Side-chain swaps in a nanobody designed against ribosomal protein uS8

The target was small ribosomal subunit protein uS8 from a Chlamydiota bacterium: MTVSDPIADLIVRIKNGIAAEHKYVDCPLSKQKVAILAVLKELGFINDYVVNEELRLVRVYLRYAAKLFVVSHDARSPCLS

The starting binder was a nanobody: QVQLVESGGGSVQAGGSLRLSCAASGNTSNLYLMGWFRQGPGKEREGVASIIRRSGSTYYTDSVKGRFTISQDNAKNTIYLQMNSLKPEDTAMYFCAGLQLSRGSGNEYYLSEYWGRGTQVTVSS

The predicted pose of the binder on its target:
């Protein structure tokens, strides 16, 4: 497991859960994950998320119709126009 | 699209301080998370600090807690990394990264990652 990007881990879990038609996935709790989940819910990508502080988990309720595309942009200078 | 430009890197002696800046330009709407990563010689890139732009909530990797502070100026679409009590092990290329979430047509959603070119930080003993 790469430990360099907890957001990538969350996204992979969500995409895998949608592909497997699971109602939800669980992730270890972190502030970064909760912040992005709030935005994903606002945009309608996921149905909901629930934080369990006692178990240190966040449960993400998936929306099967949603399709997520991950795009990474290299910062190398393009030709000046 | 979004361009991220880092500045403020350089060479300092151990115990010194540096302040990095990362300015975001272009269509920065829904650029919800920004942060700093670093890659030292012979090491994998690791997260250093991040900030959620709407709430100001921050995260730090354990090795920099108490020494580094991330902050933002949303009017300028800029984040900063104040690095104090620098150690030789902080030597690395420091990259700014941003995460943009958007909805396309229908049920299509985009997670766009943006990376700067990096700025070198060198800490000599």
């Amino acid at each position: 497991m790469t430990v360099s990007d907890p957001i990538a881990d969350l996204i992979v879990r969500i995409k895998n859960g949608i592909a497997a038609e699971h109602k939800y996935v669980d992730c270890p709790l972190s502030k970064q994950k909760v912040a992005i989940l709030a935005v994903l819910k606002e945009l309608g990508f996921i149905n909901d998320y629930v934080v369990n502080e006692e178990l240190r988990l966040v449960r993400v309720y998936l929306r099967y119709a949603a399709k997520l595309f991950v795009v990474s942009h290299d910062a190398r200078s393009p030709c000046l126009s | 699209q979004v361009q991220l430009v880092e500045s403020g890197g350089g060479s300092v002696q151990a115990g010194g301080s540096l302040r990095l800046s990362c300015a975001a330009s272009g269509n920065t709407s829904n650029l919800y998370l920004m942060g700093w990563f670093r890659q030292g010689p012979g090491k994998e890139r690791e997260g250093v600090a991040s900030i959620i732009r709407r709430s100001g909530s921050t995260y730090y990797t354990d090795s920099v807690k108490g020494r580094f502070t991330i902050s933002q100026d949303n009017a300028k679409n800029t984040i900063y990394l104040q690095m104090n009590s620098l150690k030789p092990e902080d030597t690395a290329m420091y990259f700014c990264a941003g995460l943009q979430l958007s909805r396309g047509s229908g049920n299509e959603y985009y997670l766009s990652e943006y990376w700067g070119r990096g700025t070198q930080v060198t800490v000599s003993s």

The site combined a helical surface, including target Ile7, Ile11 and Gln32 through Leu43, with a strand running from Lys67 to Asp74. The binder's CDR3 paired with that strand, backbone to backbone, while CDR1 and CDR2 met the helical surface. Numbering is sequential along each chain, not an antibody scheme. All structures and binding effects here were computed and would need experimental confirmation.

Each variant was built on the incumbent, the best design so far, and compared with it. Swapped residues always belong to the binder, and the partners they touch belong to the target.

The first variant combined R54S and Y59I in CDR2 with L99G in CDR3. Arg54 had formed a salt bridge with Glu42, while Tyr59 had grazed Gln32, and Leu99 Ile7 and Ile36. The predicted outcome was a large loss of affinity. No reliable complex emerged, so the lost salt bridge was only one suspect.

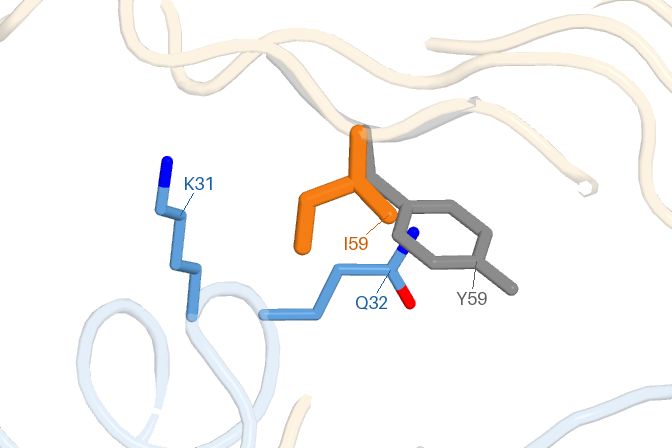
Y59I near target Lys31 and Gln32, overlaid on the earlier pose, with the old side chain gray, the new one orange and target residues blue. Each close-up shows one of several predicted models, with close polar atoms joined by dashes; the text counts only contacts that most of the models share.

Y109R and L111F both lay in CDR3. Tyr109 had rested against Leu43, Gly44, Phe45 and Ala66 and hydrogen-bonded to Arg63; Leu111 had touched Ile11 and Val70. The pair raised predicted affinity greatly and became the incumbent. Phe111 kept leucine's partners and added Leu40, Phe45 and Leu68, suggesting that the ring filled a hydrophobic pocket better. Arg109 held a hydrogen bond to the Leu43 backbone but sat near the like-charged Arg63, and its own contribution was unclear.

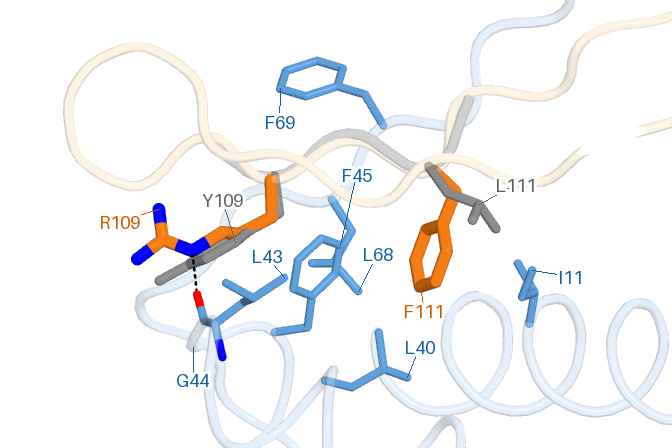
Y109R and L111F with target Ile11, Leu40, Leu43, Phe45 and Leu68.

Next came S55Y and T58A in CDR2, with S112D in CDR3. The old residues had only brushed the target: Ser55 at Ala35, Thr58 at Gln32, and Ser112 at Val71 and His73. The swaps were judged likely to be very detrimental to binding. The model found no dependable pose, a result those faint contacts did not explain.

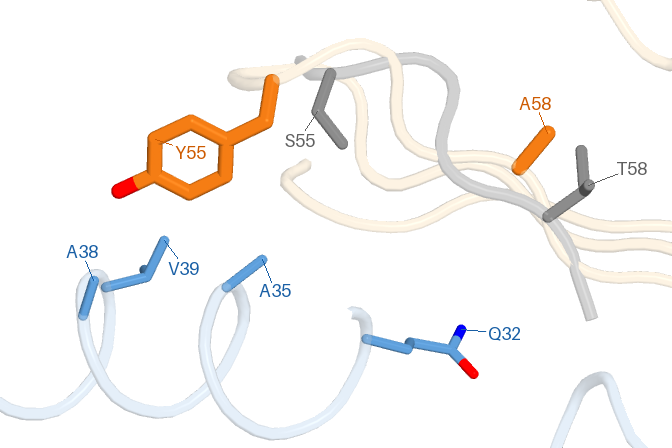
S55Y and T58A near target Gln32, Ala35, Ala38 and Val39.

Y32F and Y59N replaced a CDR1 tyrosine lying against Val39 and a CDR2 tyrosine that now touched Ser4 and Pro6, hydrogen-bonding to the Ser4 backbone. With both swaps, the binder was expected to bind much more loosely. Its placement became uncertain. Asparagine was perhaps too short to replace the ring at 59, though Y32F could not be cleared.

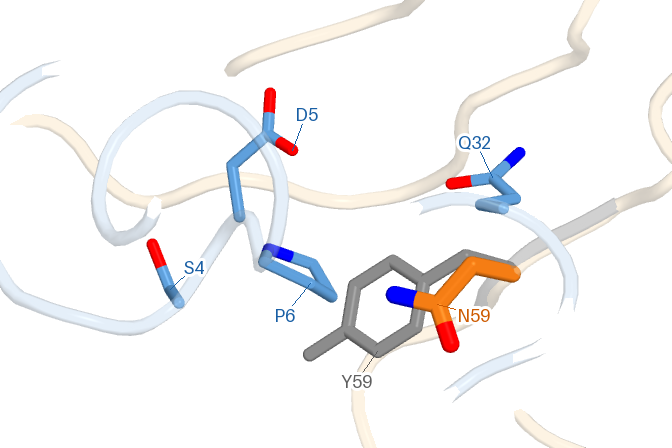
Y59N overlaid on the earlier pose, near target Ser4, Asp5, Pro6 and Gln32.

I51N altered a CDR2 residue that skimmed Gln32, and R109V removed the arginine lying along Gly44, Phe45 and Leu68. In the model, they left the binder far worse at binding, with no trustworthy pose. Valine lacked arginine's reach, and asparagine may have disturbed the nanobody's core, where this isoleucine usually points.

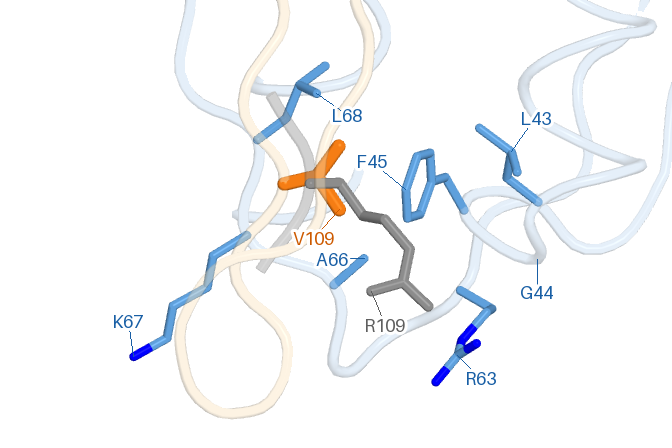
R109V with target Leu43, Gly44, Phe45, Arg63 and Leu68.

R103D was paired with the reversion F111L. In CDR3, Arg103 had hydrogen-bonded to the backbone of Glu42 and Leu43, and Phe111 had occupied the pocket. The prediction was a steep drop in affinity. The pose shifted, Asp103 made no lasting contact, and Leu111 retained its strand pairing but packed only against Ile11. This fitted a pocket that preferred the ring, although aspartate near Glu42 may also have hurt.

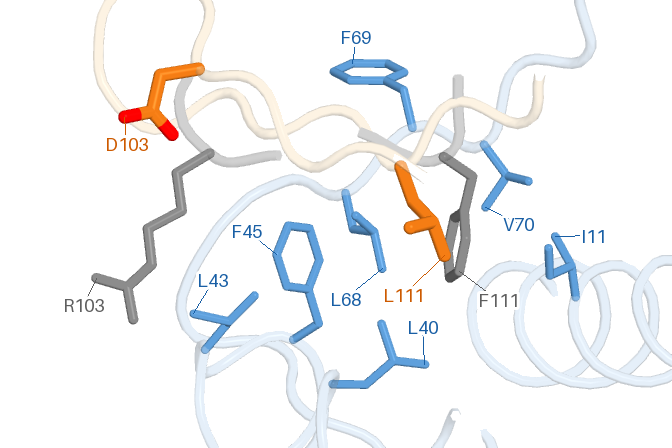
F111L and R103D with target Ile11, Leu40, Leu43, Phe45 and Leu68.

I52T in CDR2 came with N107K in CDR3. Ile52 had touched Gln32 and Ile36, and Asn107 had hydrogen-bonded to the Ala65 backbone. These swaps lowered computed affinity sharply. Thr52 lost Ile36, and Lys107 lost that hydrogen bond while staying paired with Lys67. Reduced hydrophobic contact and added positive charge near target Arg63 and Lys67 were both plausible causes.

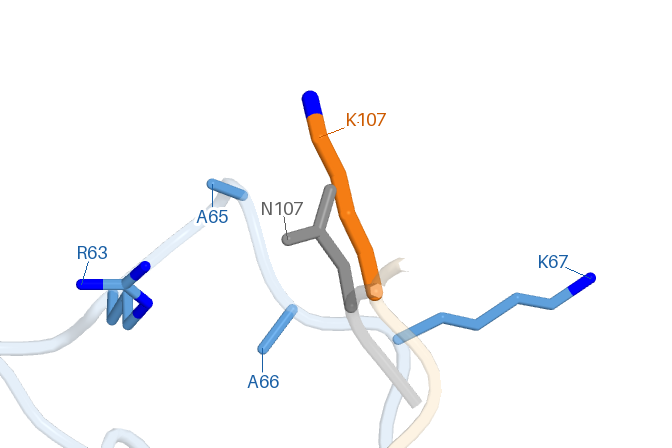
N107K with target Arg63, Ala65, Ala66 and Lys67.

Y32R and L33Y in CDR1 were joined by E113T in CDR3. Tyr32 had touched Val39, Leu33 had touched Ile7, and Glu113 had paired through its backbone with Val71 and His73. The set was predicted to benefit binding and became the incumbent. In a shifted pose, Arg32 met Leu43 and Tyr33 spanned Ile7, Ala35 and Ile36. Thr113 hydrogen-bonded to Asp5 and Ser72 and nestled against Ile7 and Ala8, while the binder's framework Phe37 joined the interface. Wider coverage of the helices and removal of an acid near target Asp5 may both have helped.

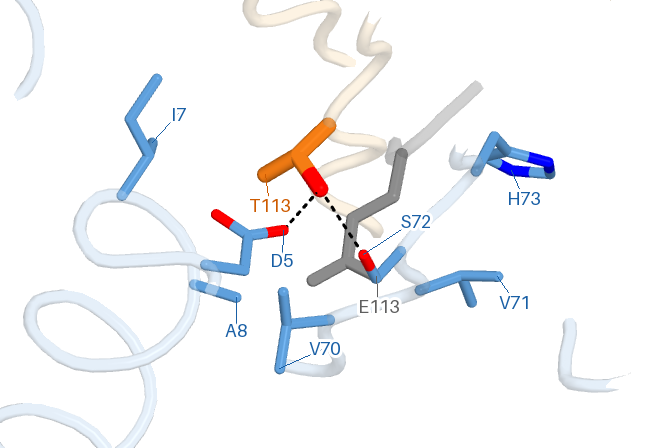
E113T with target Asp5, Ile7, Ala8 and Ser72.

Y33I, Y59L and Y114N each removed a tyrosine. Tyr33 had covered Ile7, Ala35 and Ile36; Tyr59 now lay over Lys31, Val34 and Ala35; and Tyr114 in CDR3 had leaned on His73. The resulting binder was expected to hold the target far more weakly. No convincing complex formed, possibly because smaller side chains could not replace those flat surfaces.

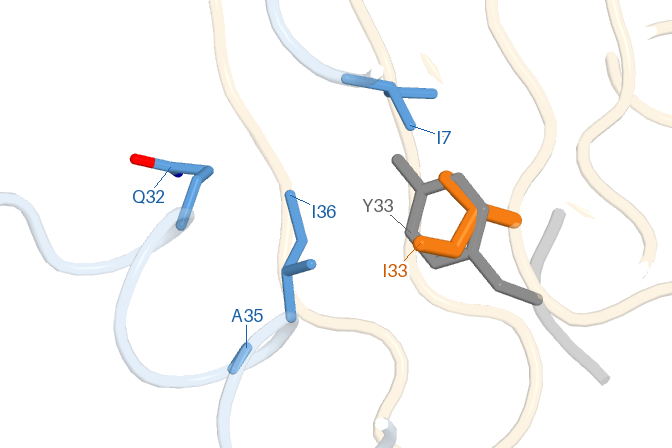
Y33I with target Ile7, Gln32, Ala35 and Ile36.

Y110F and F111K changed CDR3 neighbors, one resting against Phe69 and the other in the pocket of Ile11, Leu40, Phe45 and Leu68. In the model, the binder appeared much worse at binding and could not be placed reliably. Burying a charge among hydrophobic residues is costly, making lysine the likelier cause.

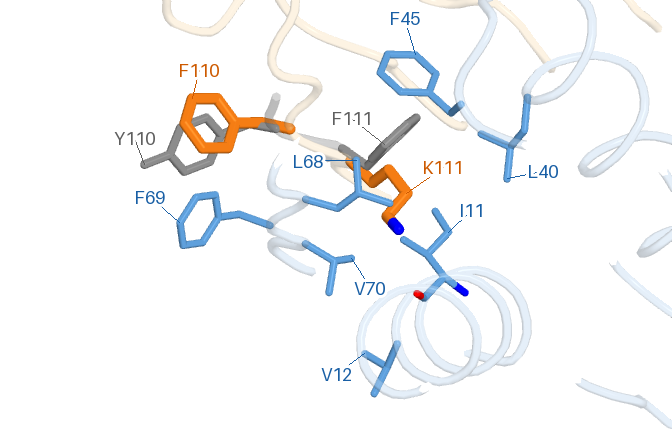
F111K and Y110F overlaid on the earlier pose, with target Ile11, Leu40, Phe45, Leu68 and Phe69.

Y33N took away the ring over Ile7, Ala35 and Ile36, while S112D again replaced the serine lightly touching Val71 and His73. The computed result was a large loss of affinity, without a credible pose. Asparagine was a poor chemical match for that nonpolar patch, and aspartate generally suits strands badly, so either could have been responsible.

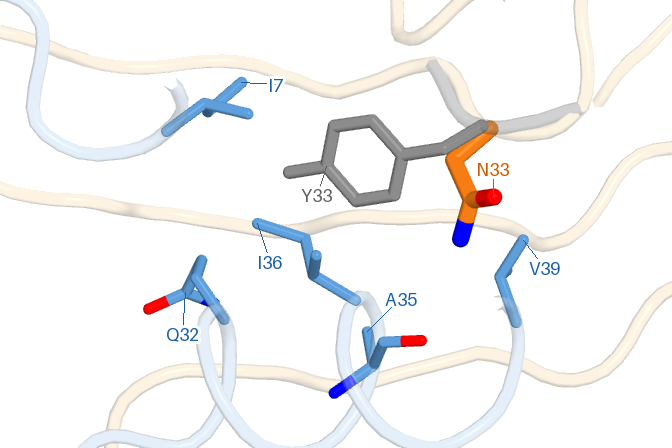
Y33N overlaid on the earlier pose, near target Ile7, Gln32, Ala35 and Ile36.

Y33W enlarged the ring on that same patch, and Y114S removed the one against His73. Together they cut predicted affinity heavily. Trp33 kept tyrosine's partners, but Ser114 had no steady contact, and the binder's Arg45 lost a salt bridge to target Asp74. Uncovering His73 was the more visible cost, though tryptophan's bulk may have mattered too.

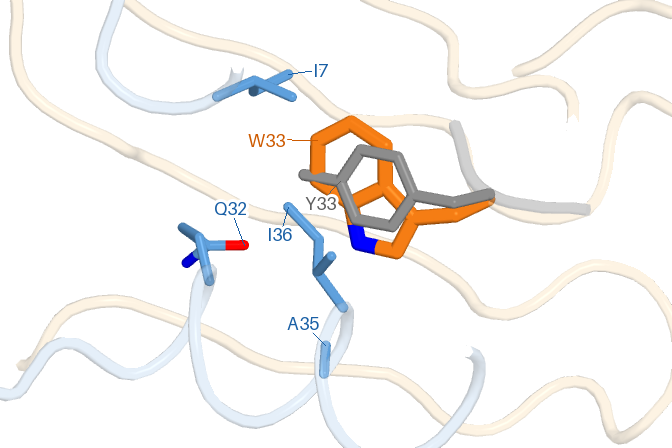
Y33W with target Ile7, Gln32, Ala35 and Ile36.

R32W and Y59G replaced the arginine touching Leu43 and the tyrosine over Lys31, Val34 and Ala35. The model rated them strongly detrimental to binding. Trp32 found Ile36 and Val39, but Gly59 made no stable contact, and binder Tyr33 lost target Ala35. Stripping the ring from this helix probably outweighed the new contacts.

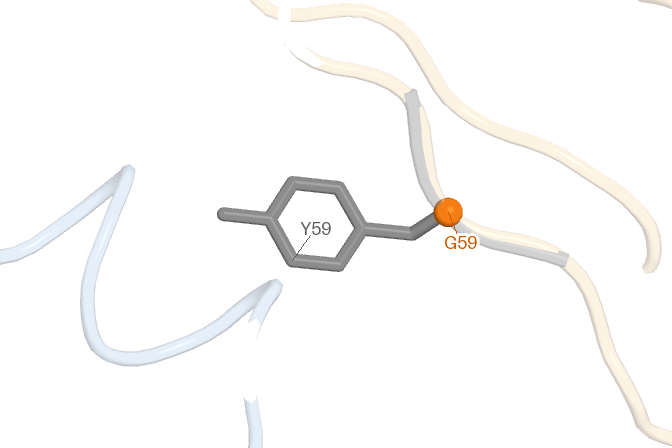
Y59G with the old binder overlaid on the new pose and no target residue close enough to draw.

Y33F deleted the hydroxyl from the ring over Ile7, Ala35 and Ile36. Its companion, N107G, removed a residue that touched Ala66 and paired with Lys67. With these in place, the binder was predicted to bind more loosely. Phe33 preserved the ring contacts, whereas Gly107 lost the backbone pairing, so a flexible glycine may have frayed the strand's end.

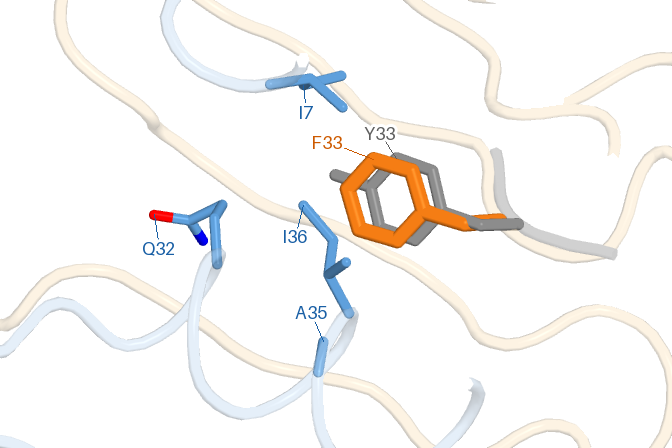
Y33F with target Ile7, Gln32, Ala35 and Ile36.

S50T, Y59F and Y110F were conservative swaps. Ser50 in CDR2 had grazed Gln32 and Ala35, Tyr59 had covered Lys31, Val34 and Ala35, and Tyr110 had touched Phe69. The modelled binder came out worse at binding. Both rings kept their partners and Thr50 settled against Gln32, so the contacts offered no clear explanation.

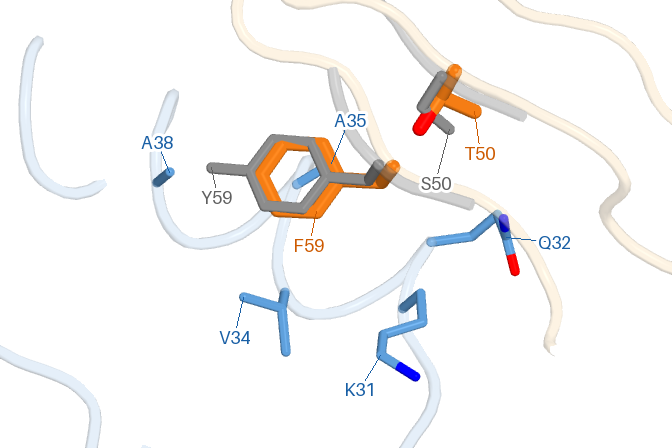
Y59F and S50T with target Lys31, Gln32, Val34 and Ala35.

E108V and Y110H changed CDR3 residues that both lay against Phe69. The predicted outcome was essentially no change in affinity, and the incumbent stayed. Both new residues still touched Phe69, and Val108 added Lys67. This face of the strand seemed fairly tolerant, perhaps because it pointed away from the pocket.

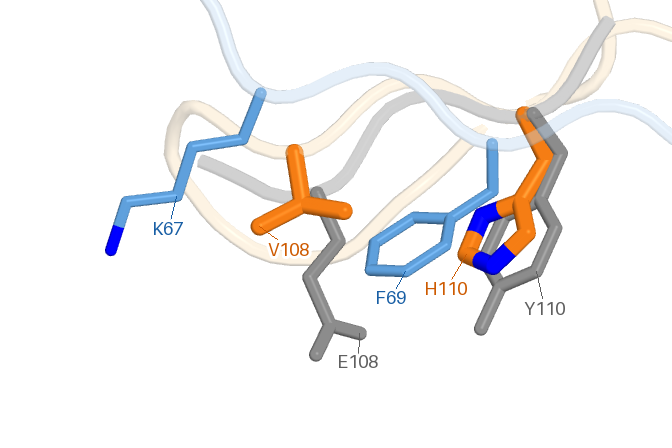
E108V and Y110H with target Lys67 and Phe69.

The reversion R109Y came with T113F. Arg109 had touched Phe45, and Thr113 had hydrogen-bonded to Asp5 and Ser72. The pair lowered computed affinity substantially. Tyr109 kept Phe45 and added Ala66, while Phe113 made nonpolar contacts but lost both side-chain hydrogen bonds. This suggested a need for a small polar residue at 113, though the reversion was not tested separately.

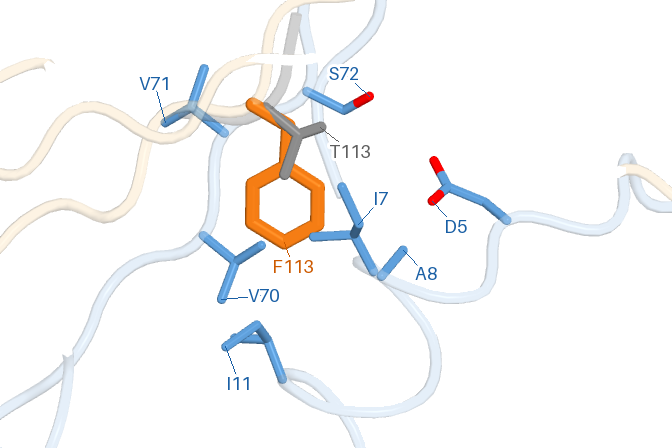
T113F with target Asp5, Ile7, Ala8, Val70 and Ser72.

S50G and S112F replaced lightly engaged serines, Ser50 near Gln32 and Ala35, and Ser112 near Val71 and His73. They were predicted to be beneficial for binding and gave a new incumbent. Phe112 lay against Val71 and His73, while target Gln32 gained hydrogen bonds to binder Tyr33 and the backbones of Gly50 and Tyr59. Glycine may have made room for Gln32 as phenylalanine covered the strand, but the credit could not be divided.

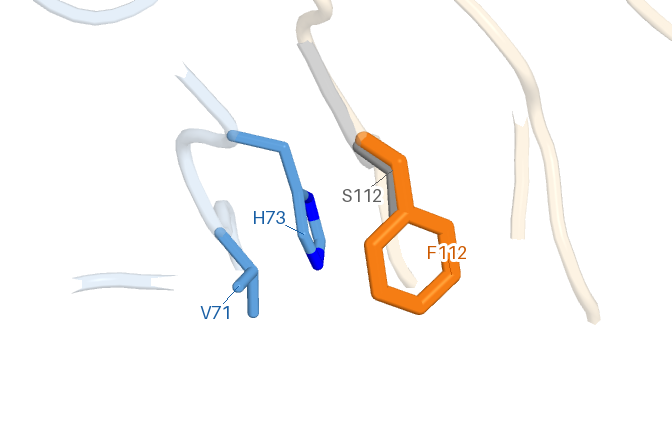
S112F with target Val71 and His73.

That incumbent was the best design overall, with a confidently modelled interface and predicted binding far better than at the start. It carried Y32R, L33Y, S50G, Y109R, L111F, S112F and E113T: QVQLVESGGGSVQAGGSLRLSCAASGNTSNLRYMGWFRQGPGKEREGVAGIIRRSGSTYYTDSVKGRFTISQDNAKNTIYLQMNSLKPEDTAMYFCAGLQLSRGSGNERYFFTYWGRGTQVTVSS

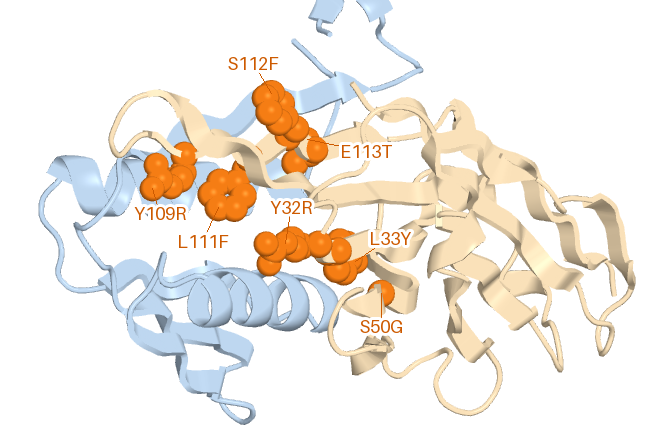
The final complex, with the target pale blue, the binder pale orange and side chains that differ from the start as orange spheres.

The predictions favored a CDR3 whose backbone, from binder position 107 to 115, paired with the target from Lys67 to Ala75. Along it, they favored phenylalanine at 111 in the pocket of Ile11, Leu40 and Phe45, rings at 112 and 114 around Val71 and His73, and a small hydrogen-bonding residue at 113 for Asp5 and Ser72. Asn107 and Arg109 were worth keeping, while 108 and 110 allowed some variety. Against the target's helices, they favored tyrosines at binder positions 33 and 59, isoleucine at 52, and glycine at 50 beside target Gln32.

Since swaps always came in groups, these preferences remained inferences. The predictions argued against a charged or smaller residue at 111, aspartate at 112, a bulky ring at 113, glycine or lysine at 107, and giving up the tyrosines at 33, 59 and 114.